The target was the broad specificity phosphatase PhoE from Streptosporangiales.

Target sequence: MLFVRHASTPGMRGARFPSGREGADPSSLEAAARLTASLGSFETGPAFVSPARAAWETAVAMGLEPVVVAALAEQDHGRWSGLPYEEVAVREPESFARWLADRDAAPHGGESRSAAAERVARWLDERHEQEGDSGAGRSGSGGGGRAVVVCDVGAIRAALGHALGADPAPFDLAPLSLTQLSAAREGWRIGYVNRKAAS

Starting minibinder sequence: MRKYRIEVNDHELILGIDDDGNIVSISVDGDEDSLGEVERVKDHYVIKFNEELKKLLDNTETVVVAKEDLEEIS

Backbone model:
Amino acid sequence: MLFVRHASTPGMRGARFPSGREGADPSSLEAAARLTASLGSFETGPAFVSPARAAWETAVAMGLEPVVVAALAEQDHGRWSGLPYEEVAVREPESFARWLADRDAAPHGGESRSAAAERVARWLDERHEQEGDSGAGRSGSGGGGRAVVVCDVGAIRAALGHALGADPAPFDLAPLSLTQLSAAREGWRIGYVNRKAAS
Amino acid sequence: MRKYRIEVNDHELILGIDDDGNIVSISVDGDEDSLGEVERVKDHYVIKFNEELKKLLDNTETVVVAKEDLEEIS
Repeated sequence: MLFVRHASTPGMRGARFPSGREGADPSSLEAAARLTASLGSFETGPAFVSPARAAWETAVAMGLEPVVVAALAEQDHGRWSGLPYEEVAVREPESFARWLADRDAAPHGGESRSAAAERVARWLDERHEQEGDSGAGRSGSGGGGRAVVVCDVGAIRAALGHALGADPAPFDLAPLSLTQLSAAREGWRIGYVNRKAAS
Repeated sequence: MRKYRIEVNDHELILGIDDDGNIVSISVDGDEDSLGEVERVKDHYVIKFNEELKKLLDNTETVVVAKEDLEEIS
């Protein structure tokens, strides 16, 4: 399974909580179109996308035919969605500090980090079981491990944390970077993280 | 120090690991003295490459290596 962080948006450059409603920058989508050469064996596999507009635009620019997966959405940040991180830190310092320290907190009225991570993990495990069962439509087929997933940093970190069994905080992920997970006998194996295409 | 082999992104890495389980050397197609940053997380090494190793690994910034996947070499 190959994870692609979607193309840059104004909100990403402005250090804002994701809203999922922004379109990607045109120059970043041109770079996304060049990622198809980096897919290798993943080019012929299934494609999945988060419900974010920029994720859809990135997948289309790459020439993919993606299926939208609600489980791959970024954390629902409630009333903080689309706001600058710095603005929230100034206006709601105690809530912001709690949100940083406690992965189960949802002071913004949306979804906790742990709840978002759990839904991503559940989706991954369903994919792992389907691959183990050779898929419902084809007996003896083992091909599901070649999926491409286009989403944002939160979903990718959730996938990495699930595979590692630990906090994914060390992982930086650039826009259009590639991160590989492969199905292991039990769970997922991380390959590479944040591989950048040639610019 | 013992040496271990693993394949990452179609490249072969040779890891030098000391008796305390710390990675003290990384070689890709030759001698590299600089490691970048290495963190141990459960049964894994999280290796963030310096700029020289990153170039050798097709601009791969980080790899995760499960200890059980390492093959000791003499």

All structures and binding effects described here were predicted by computation, and none was measured.

The first design swapped the binder's Val41 to Met and Thr60 to Asp. Val41, in strand 4, had only grazed target Leu164 and Ala166, while the loop residue Thr60 had rested against target Arg195. The variant was predicted to bind worse, so the starting design remained the current lead. No reliable binding position emerged, and the loss could not be traced to either swap.

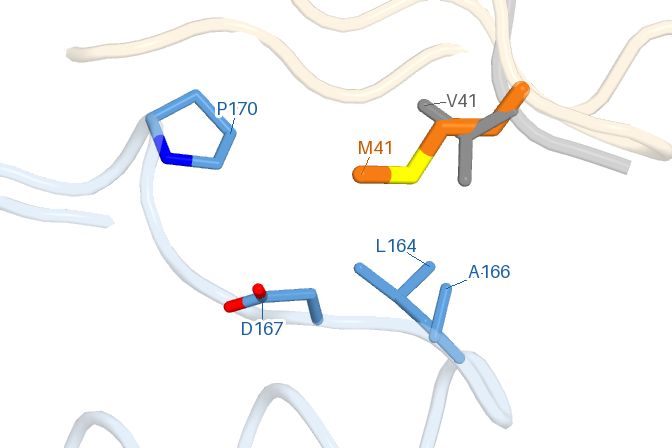
Binder Val41 to Met near target Leu164, Ala166, Asp167 and Pro170, with the old side chain gray, the new one orange and target residues blue. Each close-up shows one of several predicted models, with close polar atoms joined by dashes; the text counts only contacts that most of the models share.

The next design combined Lys54 to Tyr in helix 1 with Glu61 to Arg in strand 6. Lys54 had sat near the like charge of target Lys196, and Glu61 had touched and hydrogen-bonded to target Asn194. The modelled interaction got weaker. The binder could not be placed with confidence, so repulsion between its new arginine and target Lys196 was only a possible cause.

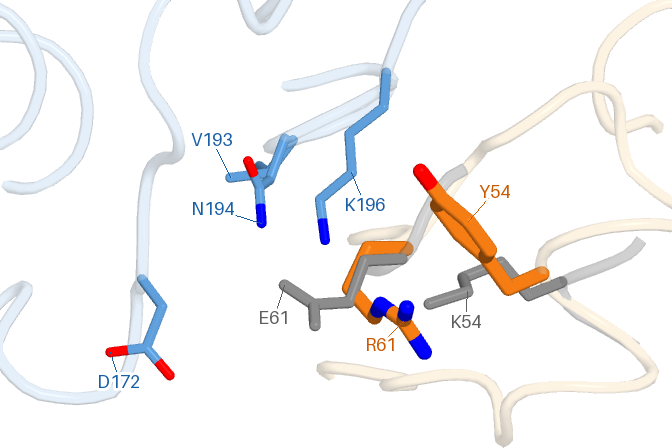
Glu61 to Arg and Lys54 to Tyr, overlaid on the earlier design's pose, with target Asp172, Asn194 and Lys196.

Lys54 to Gln was then paired with Asn9 to Glu, in a loop where the asparagine had contacted target Tyr192 and hydrogen-bonded to Arg195. The pair was predicted to boost binding greatly, and this design became the current lead. Glu9 still lay against target Tyr192, while Gln54 hydrogen-bonded to Lys196. Binder Asp58 and Thr60 made new contacts with target Arg195, and Glu61 gained a backbone hydrogen bond to target Asn194. Both swaps made the binder less positive beside a basic stretch of the target, which probably helped, although their contributions could not be separated.

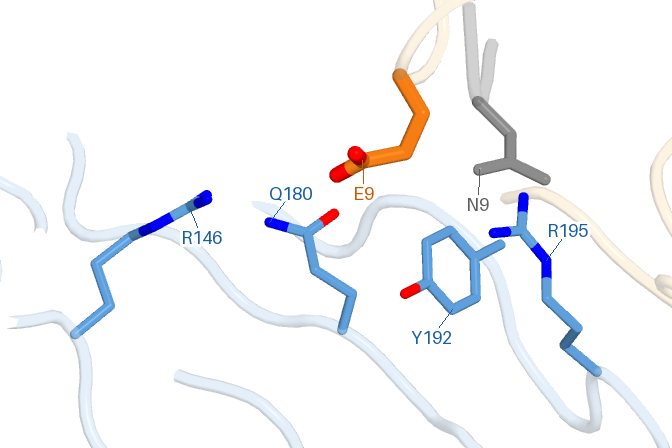
Asn9 to Glu, with target Arg146, Gln180, Tyr192 and Arg195.

In strand 6, Val63 to Asn and Ala66 to Pro replaced residues that had packed against target Tyr192 and Arg189, respectively. This design was far inferior by the score and had no dependable pose. Proline lacks a backbone amide hydrogen and may have distorted the strand, while asparagine may have been too polar to replace valine against an aromatic ring.

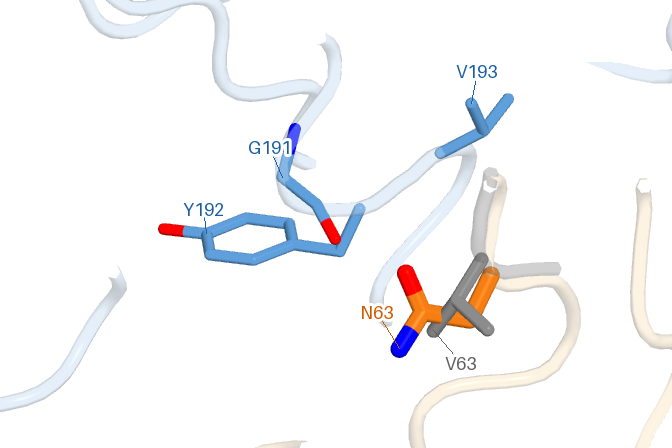
Val63 to Asn, with target Gly191, Tyr192 and Val193.

Another design took Val63 to Ile, beside target Tyr192, together with Glu7 to Lys in strand 1 and Ser34 to Glu in a loop, two positions without lasting target contact. It was predicted to bind better, and all three swaps were carried forward. Ile63 stayed against the tyrosine, and the other two still made no steady contact. Binder Glu9 traded its packing on target Tyr192 for a salt bridge to Arg195, while binder Asp58 and Glu68 lost some packing. Isoleucine's larger, strand-favoring side chain was a plausible contributor, but it was not tested alone.

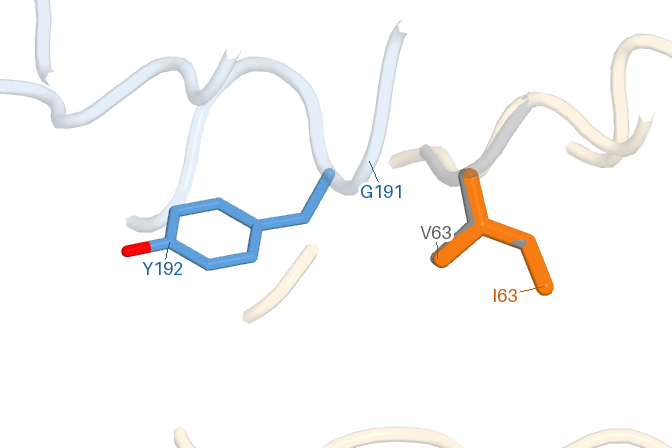
Val63 to Ile, with target Gly191 and Tyr192.

Asn59 to Trp and Thr60 to Leu altered the loop before strand 6. In the current lead, Asn59 lay against target Lys196 and paired with its backbone, and Thr60 touched target Tyr192. The swaps were predicted to diminish binding. Trp59 kept the asparagine's contacts, and Leu60 reached both target Tyr192 and Arg195. Despite some gains elsewhere, binder Glu61 lost its backbone bond and Ile63 its packing, suggesting that the bulkier loop unsettled the adjoining strand.

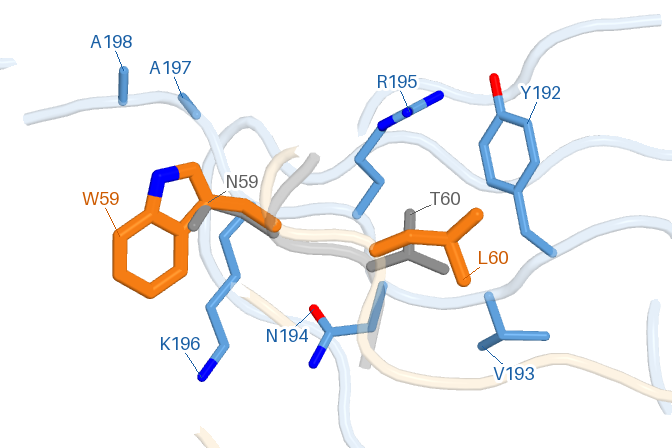
Asn59 to Trp and Thr60 to Leu, along the target segment from Tyr192 to Ala198.

Two other loop residues changed in a design carrying Lys42 to Tyr and Glu68 to His. Lys42 had touched target Gly165 and hydrogen-bonded to its backbone, and Glu68 had formed a salt bridge with target Arg189. The modelled interaction became much weaker. Tyr42 lay against target Ala166 instead, His68 scarcely reached the arginine, and binder Ala66 lost contact with it. Giving up polar anchors at two sites probably accounted for the decline.

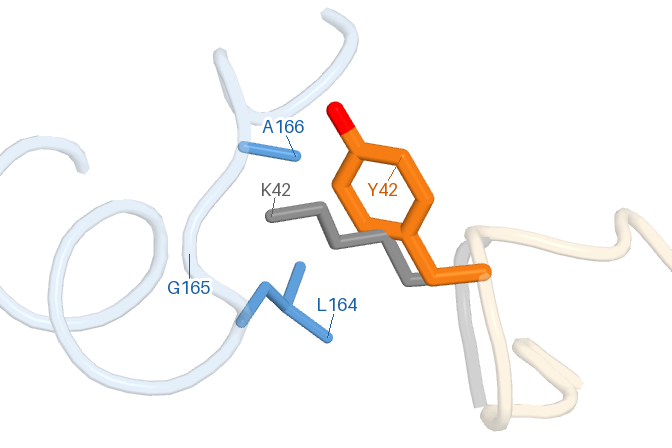
Lys42 to Tyr, with target Leu164, Gly165 and Ala166.

Glu9 to Leu and Glu61 to Phe came next. Glu9 had been salt-bridged to target Arg195, while Glu61 had held target Asn194 through packing and hydrogen bonds and formed a salt bridge with Lys196. This design was predicted to bind far worse. Leu9 packed against target Tyr192 and Arg195, and Phe61 against target Asn194 and Lys196, but their polar bonds were gone. Nonpolar contact appeared to be a poor substitute on this charged surface.

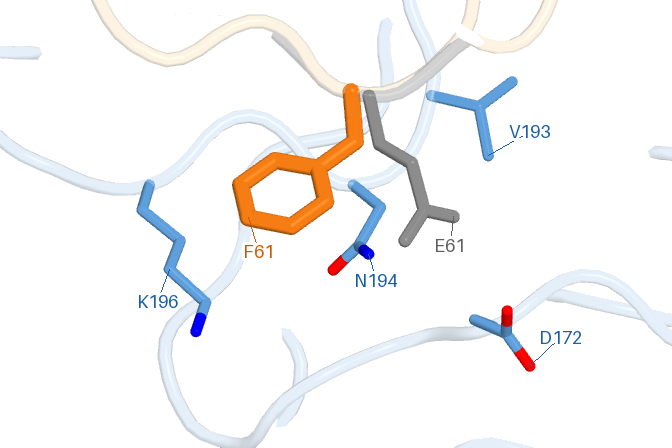
Glu61 to Phe, with target Asp172, Val193, Asn194 and Lys196.

Glu61 to Leu, again opposite target Asn194 and Lys196, was combined with Thr62 to Lys. Thr62, in strand 6, had nestled against target Phe171 and Val193 and paired with the valine's backbone. By the score, the result was far inferior to the current lead. Its placement was uncertain, but a long, charged lysine would plausibly fit poorly against those hydrophobic residues, compounding the removal of the glutamate.

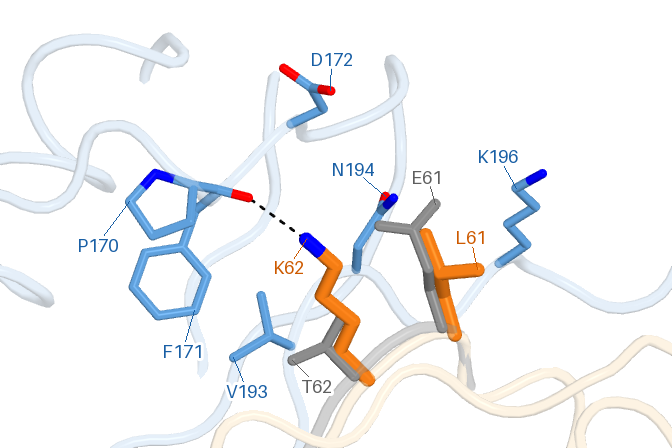
Thr62 to Lys and Glu61 to Leu, with target Phe171, Val193, Asn194 and Lys196.

Glu39 to Phe in strand 4 and Gln54 to Tyr in helix 1 replaced residues that, in the current lead, only brushed target Pro170 and Lys196, respectively. The modelled interaction weakened. Each ring packed against its neighboring target residue, but binder Glu61 lost its backbone bond to target Asn194 and its salt bridge to Lys196. The added peripheral packing seemed not to repay those losses.

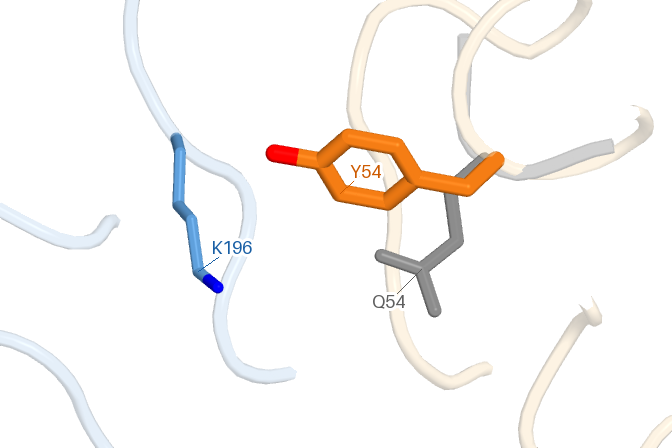
Gln54 to Tyr, with target Lys196.

Asp33 to Tyr and Leu57 to Phe changed two loop residues that had made no persistent contact with the target. The modelled interaction got stronger, and this design became the current lead. Tyr33 remained uninvolved, whereas the backbone of Phe57 hydrogen-bonded to target Arg195, and binder Asp58 packed against the same arginine. The phenylalanine may have helped position the loop, but the contacts showed no direct role for either ring, and neither swap was isolated.

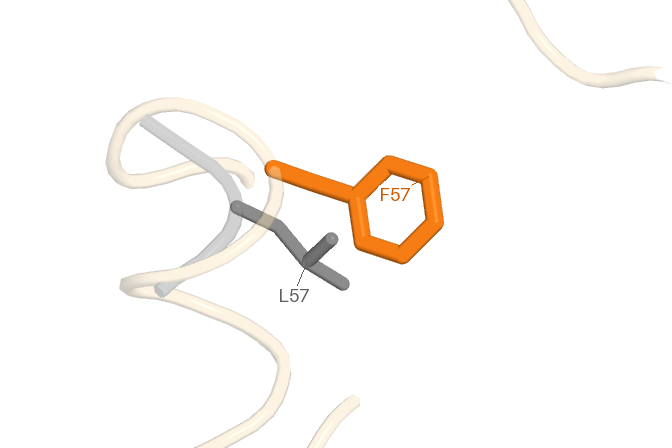
Leu57 to Phe, with no target residue near enough to be drawn.

Glu39 to Lys and Asn59 to Arg placed positive charges where the binder had skimmed target Pro170 and held Lys196 by packing and backbone pairing. Predicted binding was essentially unchanged, and the current lead was retained. Lys39 remained marginal. Arg59 kept the pairing, added a hydrogen bond to the backbone of target Lys196, and reached Ala197 and Ala198. These gains may have been offset as binder Thr62 lost contact with target Phe171, and binder Asp58 with target Arg195.

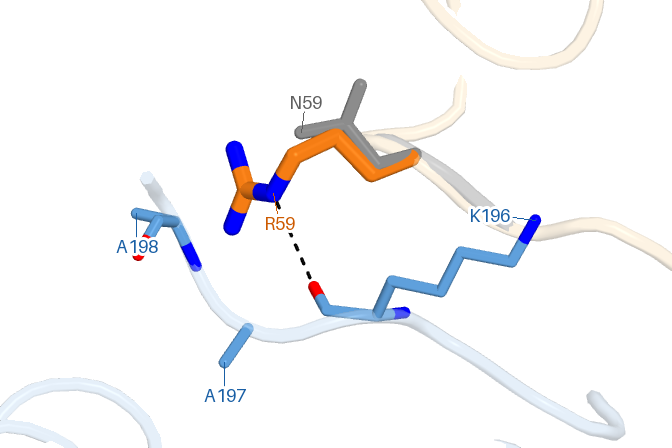
Asn59 to Arg, with target Lys196, Ala197 and Ala198.

Asn59 to Trp was also tried with Glu61 to Met. The old residues had engaged target Lys196 and Asn194, respectively, with Glu61 now also near the like charge of target Asp172. The combination was predicted to diminish binding sharply. Both positions kept their backbone bonds, but Trp59 did not pack against the lysine, and Met61 lacked the glutamate's additional hydrogen bond. Binder Ile63, Val64 and Ala66 also lost contacts, suggesting that strand 6 had loosened farther along.

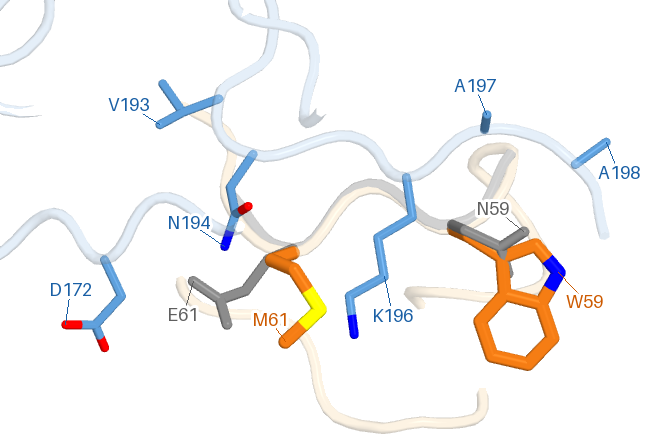
Glu61 to Met and Asn59 to Trp, with target Asp172, Asn194 and Lys196.

A further design carried Lys42 to Phe and Thr60 to Tyr. Lys42 had bonded to the backbone of target Gly165, and Thr60 had touched target Tyr192 and hydrogen-bonded to Arg195. It was predicted to bind much worse. Both rings found packing partners, but neither preserved the hydrogen bond. Target Arg195 also lost its bonds to binder Glu9 and Phe57 and bonded to Asp58 instead, apparently an unfavorable rearrangement.

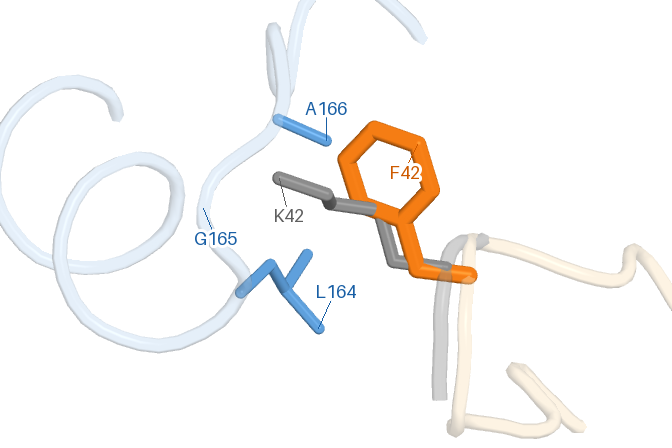
Lys42 to Phe, with target Leu164, Gly165 and Ala166.

Lys42 to Thr, Asn59 to Trp and Glu68 to Asn together changed the loop residues that had met target Gly165, Lys196 and Arg189. The design was inferior by the score. Thr42 hydrogen-bonded to the backbone of target Leu164, and Trp59 retained only backbone pairing. Neither Asn68 nor binder Ala66 held on to target Arg189, so reduced contact with that arginine was one likely cost.

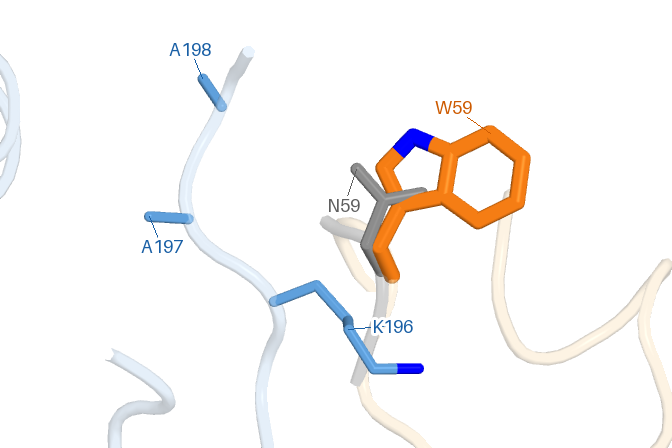
Asn59 to Trp, with target Lys196, Ala197 and Ala198.

Phe57 to Glu and Thr60 to Leu replaced two hydrogen-bond partners of target Arg195, of which the threonine had also touched Tyr192. The modelled interaction got far weaker. Glu57 made no lasting contact despite its complementary charge, and Leu60 packed against both target residues without a hydrogen bond. Binder Glu61 also lost its backbone bond to target Asn194, as in the earlier Leu60 design, suggesting that this loop helped align the strand.

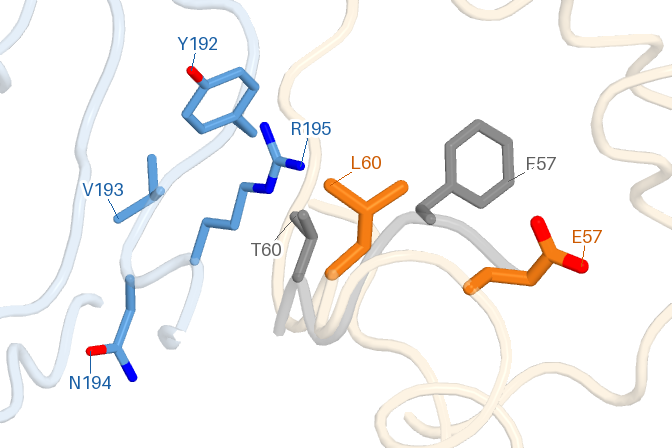
Thr60 to Leu and Phe57 to Glu, with target Tyr192, Val193, Asn194 and Arg195.

Glu61 to Tyr and Glu68 to Phe put rings in place of the acids that had bonded to target Asn194 and Arg189. The variant was predicted to bind worse than the current lead. Tyr61 kept the backbone pairing and lay against target Asn194 and Lys196, but lost the other hydrogen bond, while Phe68 found no stable partner. The carboxylates again seemed better suited to these polar residues.

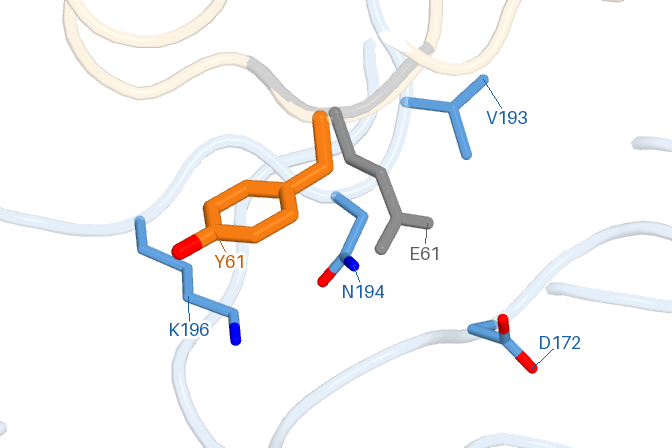
Glu61 to Tyr, with target Asp172, Val193, Asn194 and Lys196.

Val41 to Met was paired with Asn59 to Ile. Val41 had made only glancing contact with target Leu164 and Ala166, and Asn59 had packed and paired with target Lys196. This design was far inferior by the score. Ile59 preserved those contacts, and Met41 reached target Leu164 and Pro170. However, binder Lys42 let go of target Gly165, and binder Ala66 of target Arg189. The longer methionine may have displaced its neighbor, although an effect of the isoleucine could not be excluded.

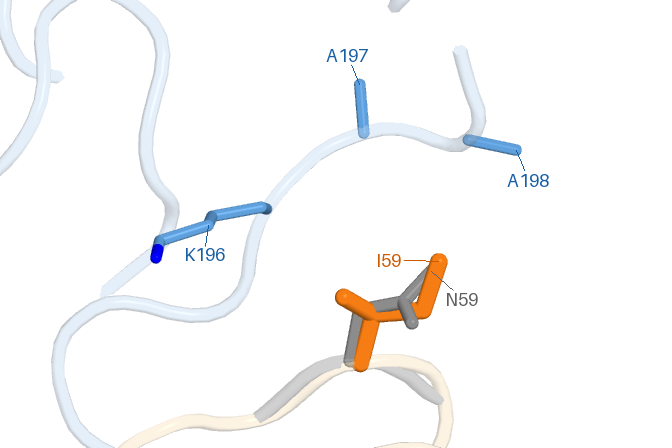
Asn59 to Ile, with target Lys196, Ala197 and Ala198.

The best design overall carried Glu7 to Lys, Asn9 to Glu, Asp33 to Tyr, Ser34 to Glu, Lys54 to Gln, Leu57 to Phe and Val63 to Ile. It was predicted to bind far better than the starting design, with a confidently modelled interface.

Its sequence was: MRKYRIKVEDHELILGIDDDGNIVSISVDGDEYELGEVERVKDHYVIKFNEELQKLFDNTETIVVAKEDLEEIS

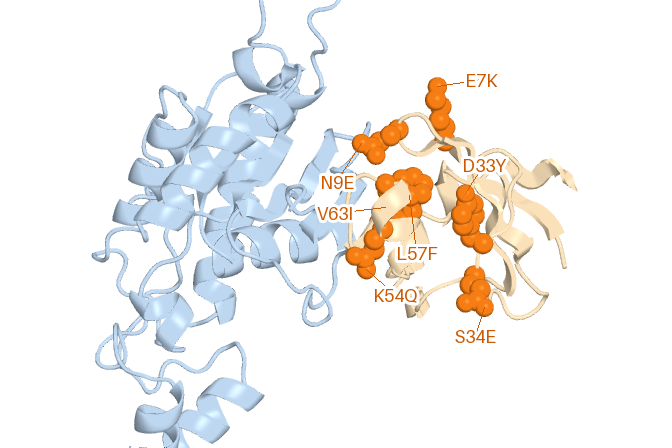
The whole final complex, with the target pale blue, the binder pale orange and side chains that differ from the start as orange spheres.

Taken together, the predictions favored a binder whose residues 59, 61, 62 and 64 paired with the target backbone between Gly191 and Lys196. Compact, beta-branched side chains suited the hydrophobic part of this site, with binder Val46, Thr62 and Val64 against target Phe171, and Ile63 against target Tyr192. Binder His44 covered target Leu164, and the small Ala66 sat against target Arg189.

Around this core, the favored binder residues were mostly polar: Glu9 and Thr60 for target Arg195, Glu61 for target Asn194, Glu68 and Asp69 for target Arg189, and Lys42 for the backbone of target Gly165. A neutral Gln54 and a Phe57 in the loop accompanied predicted gains, and position 59 accommodated asparagine or arginine. The predictions disfavored trading hydrogen bonds or salt bridges for hydrophobic bulk, as well as designs that put Lys62, Asn63 or Pro66 in the pairing strand. Because every design combined swaps, these preferences were better supported as a pattern than as the effect of any single residue.